# Designing a minibinder for a Streptomycetaceae anti-sigma factor antagonist

Target, the anti-sigma factor antagonist: MDRGVVGTTGRDRLSVAVQQQGHCAIFTPAGELDHHTAELLREPMERSVDEGCTKLVVDCSKLEFCDSTGLNVLLGARLKAEAAGGGVHLAGLRPVVARVFEITGAEAVFTVHDTLAEALAG

Starting binder: SKERLIELYKIMKGLLEKVLNGEDFDYEEAVDVAAYILLLLGPSEVMYAIDIMRSALYRAYKRGKYIPEPDDEFTLEEMIEIMDELIEEAKNN

Predicted structure:
């Protein structure tokens, strides 16, 4: 059974849809990932690793804004997933978010794909 | 370098001033300037303030004008004051 959409607790600036396909968990953040909303993504990603998912895929095609707190959520999830023998894949970064990742060097830290389909196929 | 960081801070301040005055601004420039500031700073408490300013500039860009929200940590005027403080600190260190 799909665990459903992880809703906001007082903020509508970010929603995170979670879907599981085998050992792969897919997270679709939509909106603004920042210090107000970061836990909405952090908690389900960490829980998925704790529950045995080893490949975490973040569909970033609806991610409109990501600050340093948002980046740290992704980095923390990567560390946790890799410790469990898996990893984190990012797909479909929008140009303005991708530009920040490029300038700061974050792009080199993650496995980044142009599309969700590519991230799922490996 | 210190000189490059001061230059970036001044550009960021100018972008915030345009938003305060209801003027159009170059959002692609805002994205680049903020990212280069974060790169030069590394992990620091200043990073938090820069992130808040990035969010403000993004929302102003998205909406075509800045609309304060109840949970905003800083007003635009306070953000500009922070930029002045950062510029002065960088010149003295």
């Amino acid at each position: 059974m799909d665990r459903g959409v992880v809703g906001t607790t007082g903020r509508d600036r970010l929603s995170v849809a979670v879907q599981q396909q085998g050992h792969c968990a897919i997270f679709t953040p939509a909106g603004e990932l920042d210090h107000h909303t970061a836990e909405l993504l952090r908690e389900p990603m960490e829980r998925s690793v704790d529950e045995g998912c080893t490949k975490l895929v973040v569909d970033c095609s609806k991610l409109e804004f990501c600050d340093s707190t948002g980046l740290n959520v992704l980095l923390g999830a990567r560390l946790k997933a890799e410790a469990a023998g898996g990893g984190v894949h990012l797909a479909g970064l929008r140009p303005v978010v991708a530009r920040v990742f490029e300038i700061t060097g974050a792009e080199a830290v993650f496995t980044v794909h142009d599309t969700l389909a590519e991230a799922l196929a490996g | 370098s210190k000189e490059r960081l001061i230059e970036l801070y001044k550009i960021m301040k100018g972008l915030l001033e345009k938003v305060l005055n209801g003027e159009d601004f170059d959002y692609e420039e805002a994205v680049d300037v903020a990212a280069y500031i974060l790169l030069l700073l590394g992990p620091s408490e200043v990073m938090y303030a820069i992130d808040i300013m990035r969010s403000a500039l993004y929302r102003a860009y998205k909406r075509g004008k800045y609309i304060p929200e109840p949970d905003d940590e800083f007003t635009l005027e306070e953000m500009i004051e922070i930029m002045d403080e950062l510029i002065e600190e960088a010149k003295n260190n």

All structures and binding outcomes here are computed predictions rather than measurements.

## Round 1: D32I

What happens when D32, in the binder's second helix, becomes isoleucine?

D32I underperforms the starting design by a wide margin in silico. The aspartate forms a salt bridge with target R99 and rests against target I103, while the variant has no reliable predicted placement. Isoleucine is uncharged, so the missing bridge is a likely cause.

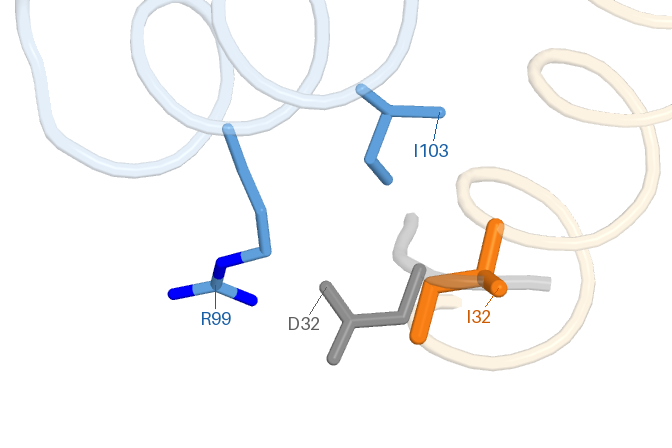
D32I beside target R99 and I103, with the old side chain gray, the new one orange and target residues blue. Each close-up shows one of several predicted models, with close polar atoms joined by dashes; some don't hold up in repeat predictions, and the text doesn't count them.

## Round 2: D51N

How does an amide fare in place of D51, in the binder's third helix?

In silico, D51N badly underperforms. Although it lies against the like-charged target D67, the aspartate hydrogen-bonds to target S68, including its backbone. Asparagine yields no trustworthy complex, suggesting that those bonds favor a carboxylate.

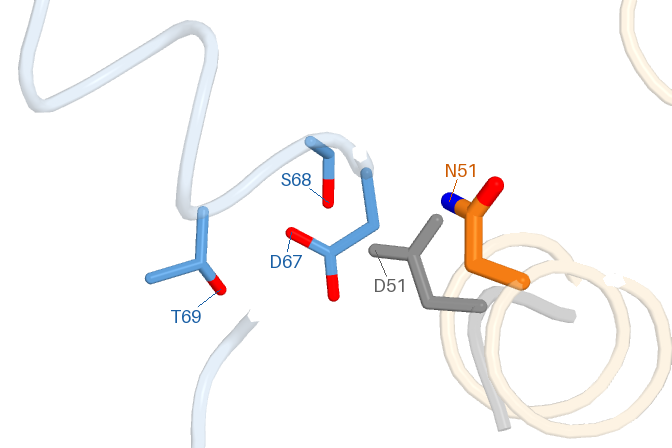
D51N with target D67, S68 and T69.

## Round 3: Y36R

What does arginine do at Y36, in the binder's second helix?

It underperforms in silico. Like tyrosine, it leans on target I103, but it brings positive charge near target R99, and binder V31 loses touch with that residue. Repulsion may contribute.

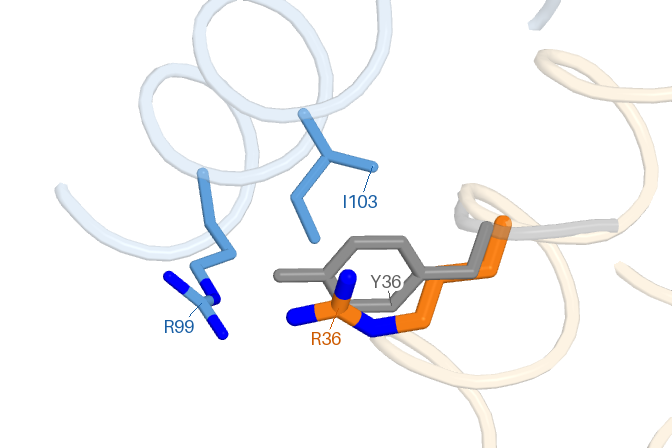
Y36R with target R99 and I103.

## Round 4: D24S

What follows from putting serine at D24, in a binder loop?

D24S outperforms the starting design in silico and becomes the working design. Neither side chain makes lasting contact with the target, so the contacts leave the gain unexplained.

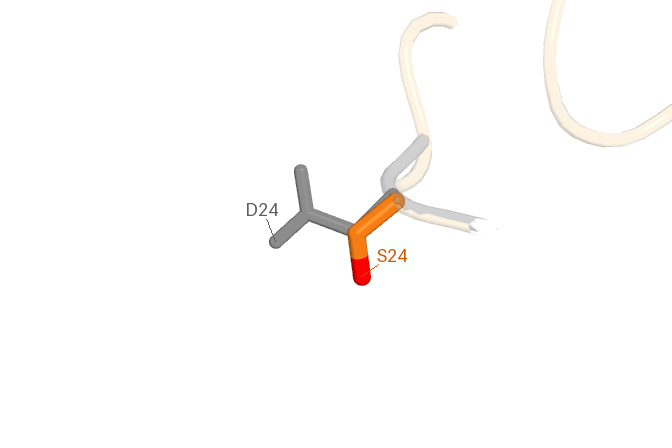
D24S, with no target residue near enough to draw.

## Round 5: D71K

How does reversing the charge of binder loop residue D71 turn out?

The variant heavily underperforms the working design in silico. Aspartate rests on target H36, whereas lysine only grazes target T9 and H36, and binder M47 parts from target S68. Positive charge may be unwelcome so near target R13.

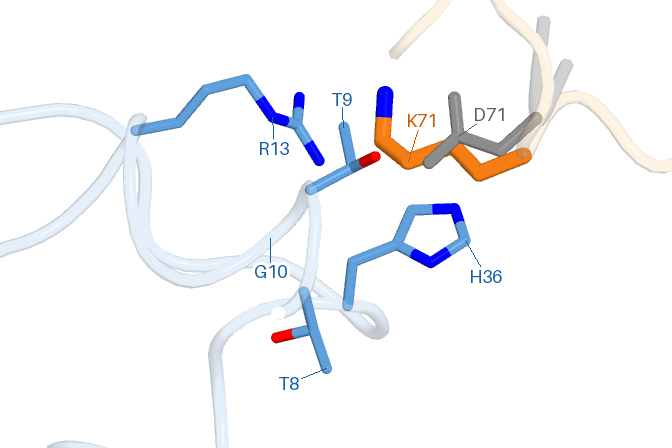
D71K with target T8, T9, G10, R13 and H36.

## Round 6: D51I

What if binder D51 becomes hydrophobic?

D51I underperforms severely in silico. The model cannot settle on a bound arrangement, and an isoleucine side chain cannot reproduce the hydrogen bonds to target S68. Together with D51N, this suggests that aspartate's bonding outweighs any repulsion from target D67.

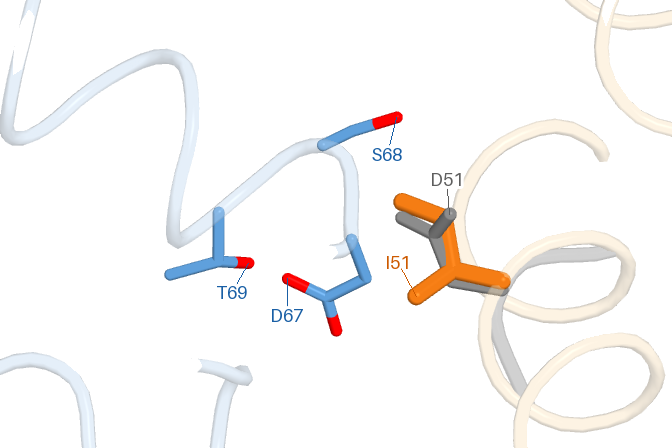
D51I laid onto the earlier design's pose, with target D67, S68 and T69.

## Round 7: Y36K

How does lysine compare with binder Y36?

In silico, lysine underperforms. It only brushes target I103, where tyrosine sits firmly, although binder L38 and I52 gain contact with target S68 and H35, respectively. Since arginine also falls short, this site seems to prefer a neutral ring to a flexible cation.

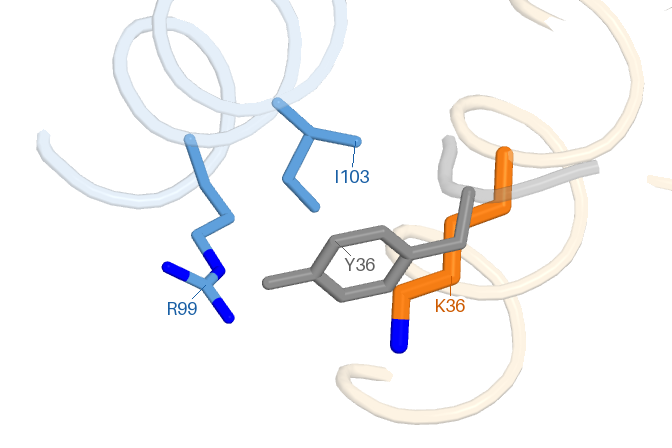
Y36K with target R99 and I103.

## Round 8: Y58F

What comes of removing the hydroxyl from Y58, in the binder's third helix?

Y58F outperforms the working design in silico and is carried forward with D24S. The ring still lies against target E32, E64 and F65. The hydrogen bond to E64 disappears, as does a salt bridge from binder K62 to target E32. The hydroxyl thus looks dispensable, though these losses do not explain the gain.

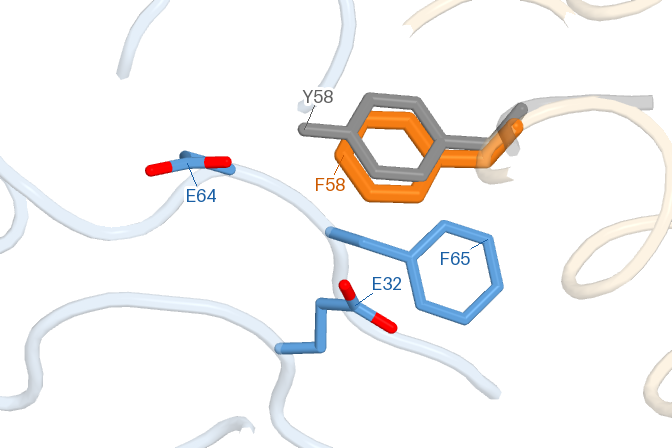
Y58F with target E32, E64 and F65.

## Round 9: V31W

What is the effect of tryptophan at V31, in the binder's second helix?

V31W underperforms drastically in silico. Valine nestles against target V96 and R99, but the variant cannot be placed with confidence. The much larger ring probably crowds this spot.

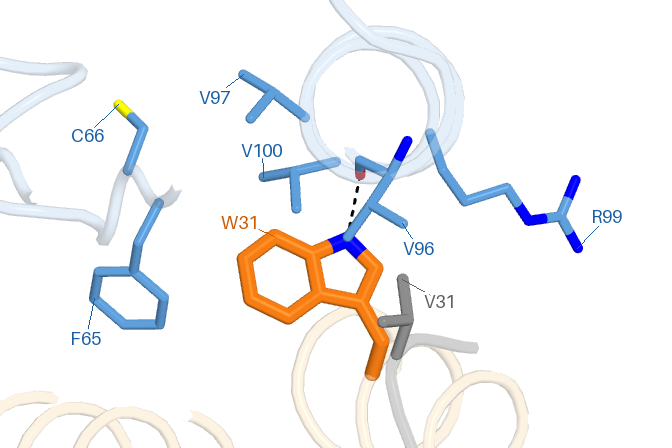
V31W with target F65, C66, V96, V97, R99 and V100.

## Round 10: R59E

How does glutamate perform at R59, in the binder's third helix?

It greatly underperforms in silico. The arginine sits near target R13, so an opposite charge might seem attractive, yet no dependable complex emerges. The contacts do not settle why, although repulsion from nearby target E32 is possible.

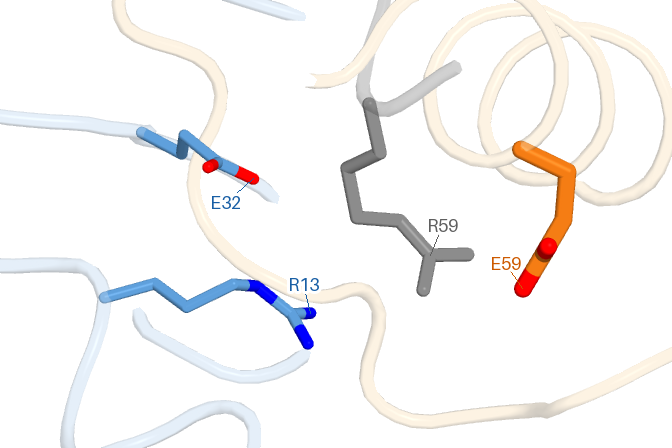
R59E laid onto the earlier design's pose, with target R13 and E32.

## Round 11: S55E

What happens when S55, in the binder's third helix, becomes glutamate?

By a large margin, S55E underperforms in silico. Serine touches target F65. Glutamate keeps that contact and hydrogen-bonds to target H35, but it presses on target D34 and approaches D67, which likely repel it. Binder E73 also loses its hydrogen bonds to target H35 and H36.

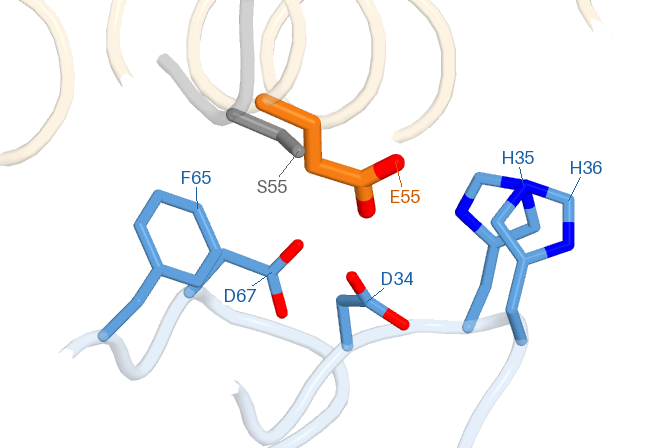
S55E with target D34, H35, H36, F65 and D67.

## Round 12: I52L

What does swapping I52 for leucine do in the binder's third helix?

I52L roughly matches the working design in silico and is not kept. Both isomers just skim target H35. Binder E69 loses its salt bridge to target R13, and binder E73 its bonds to target H35 and H36, so these links may count for little.

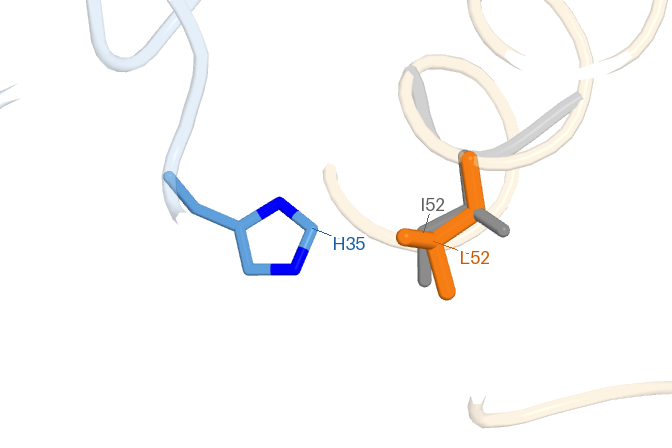
I52L with target H35.

## Round 13: A90V

How does valine fare at A90, in the binder's fourth helix?

The two designs perform about equally in silico, and alanine stays. Neither residue steadily engages the target, which fits the lack of effect.

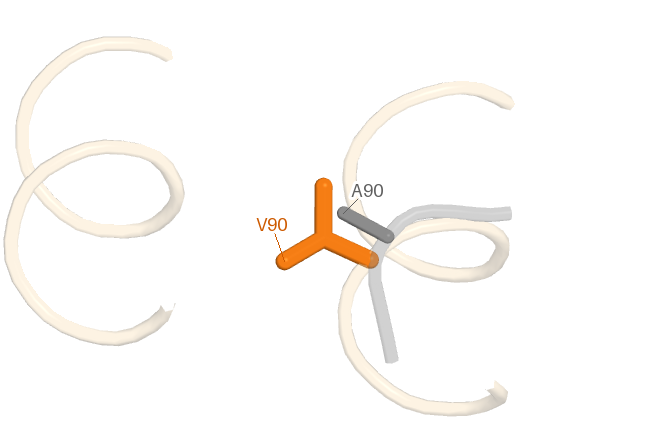
A90V, with no target residue near enough to draw.

## Round 14: F58M

What results from replacing binder F58 with methionine?

F58M sharply underperforms in silico. Methionine keeps target E32 and F65 but loses E64. Binder I52 gains contact with target H35, while binder V31, A35 and E73 lose target R99, V100 and H35, respectively. A rigid ring, which tyrosine and phenylalanine share, may help seat the wider interface.

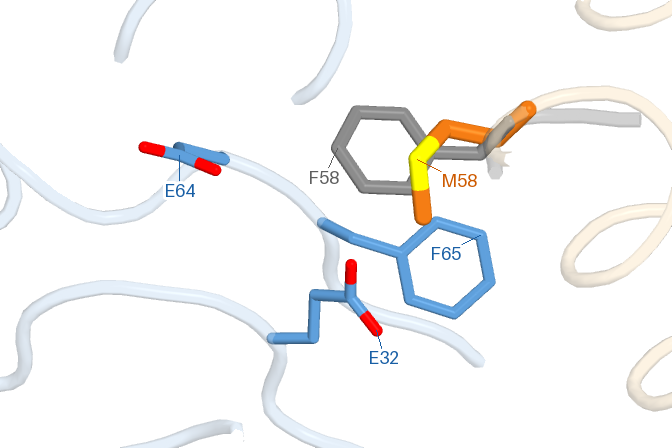
F58M with target E32, E64 and F65.

## Round 15: D32S

What if binder D32 becomes small and polar?

Serine underperforms by far in silico. A hydrogen bond replaces the salt bridge to target R99, contact with target I103 is lost, and binder V31 leaves target V96. As with isoleucine, the result points to a need for negative charge here.

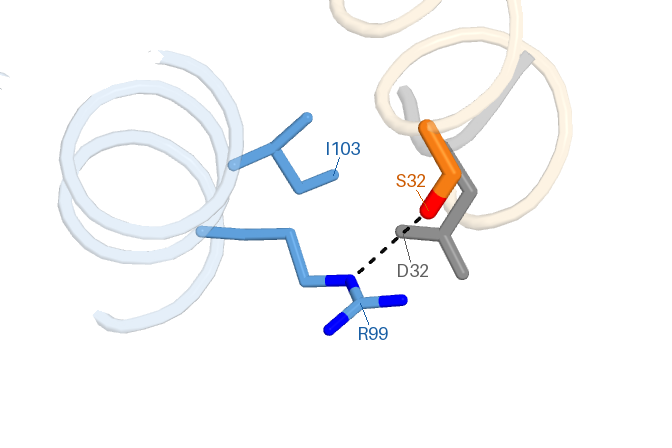
D32S with target R99 and I103.

## Round 16: R54F

How does phenylalanine compare with R54, in the binder's third helix?

R54F outperforms in silico and joins the working design. Arginine touches target F65 and hydrogen-bonds to the backbone of target C66. Phenylalanine gives up that bond but fits against target F65, D67 and V100. Binder L38 also reaches target S68 and T104, while binder E73 loses its bonds to target H35 and H36. Better burial of hydrophobic surface plausibly outweighs the lost bonds.

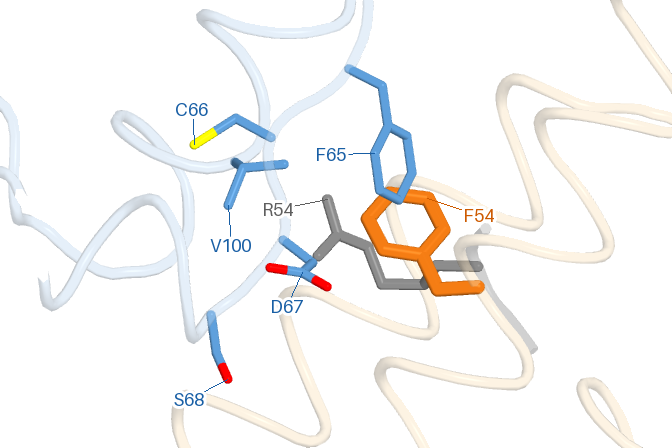
R54F with target F65, C66, D67, S68 and V100.

## What this target wants from a binder

The best design combines D24S, Y58F and R54F. It far outperforms the start in silico and has a confidently predicted interface.

Final binder: SKERLIELYKIMKGLLEKVLNGESFDYEEAVDVAAYILLLLGPSEVMYAIDIMFSALFRAYKRGKYIPEPDDEFTLEEMIEIMDELIEEAKNN

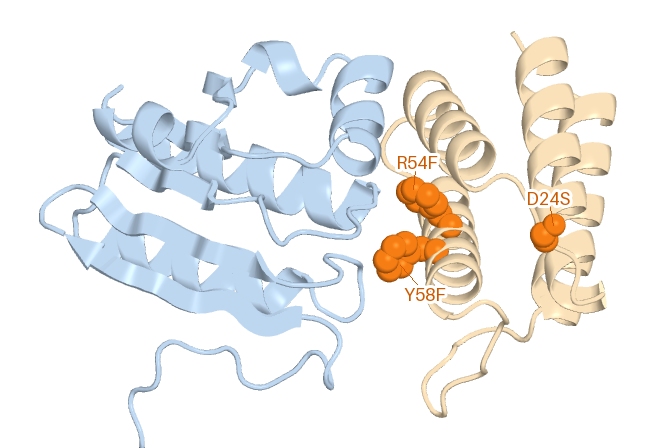
The final complex, with the target pale blue, the binder pale orange and side chains that differ from the start as orange spheres.

The predictions favor a binder whose second helix lies against target R99, V100 and I103. They prefer compact valine at binder position 31, aspartate at 32 to pair with R99, and tyrosine at 36 to rest on I103.

Along the binder's third helix, they favor aspartate at 51 for hydrogen bonding to target S68, and phenylalanines at 54 and 58 against target F65, with a small, neutral serine at 55. Serine at binder position 24 also helps, for reasons the contacts do not reveal.

The models disfavor neutralizing binder D32 or D51, adding bulk at 31, placing a cation at 36 or 71, placing an acid at 55 or 59, and removing the ring at 58. A nearby like charge is not in itself a reason to mutate: binder D51 and R59 each have one, and every replacement tried is predicted to do far worse.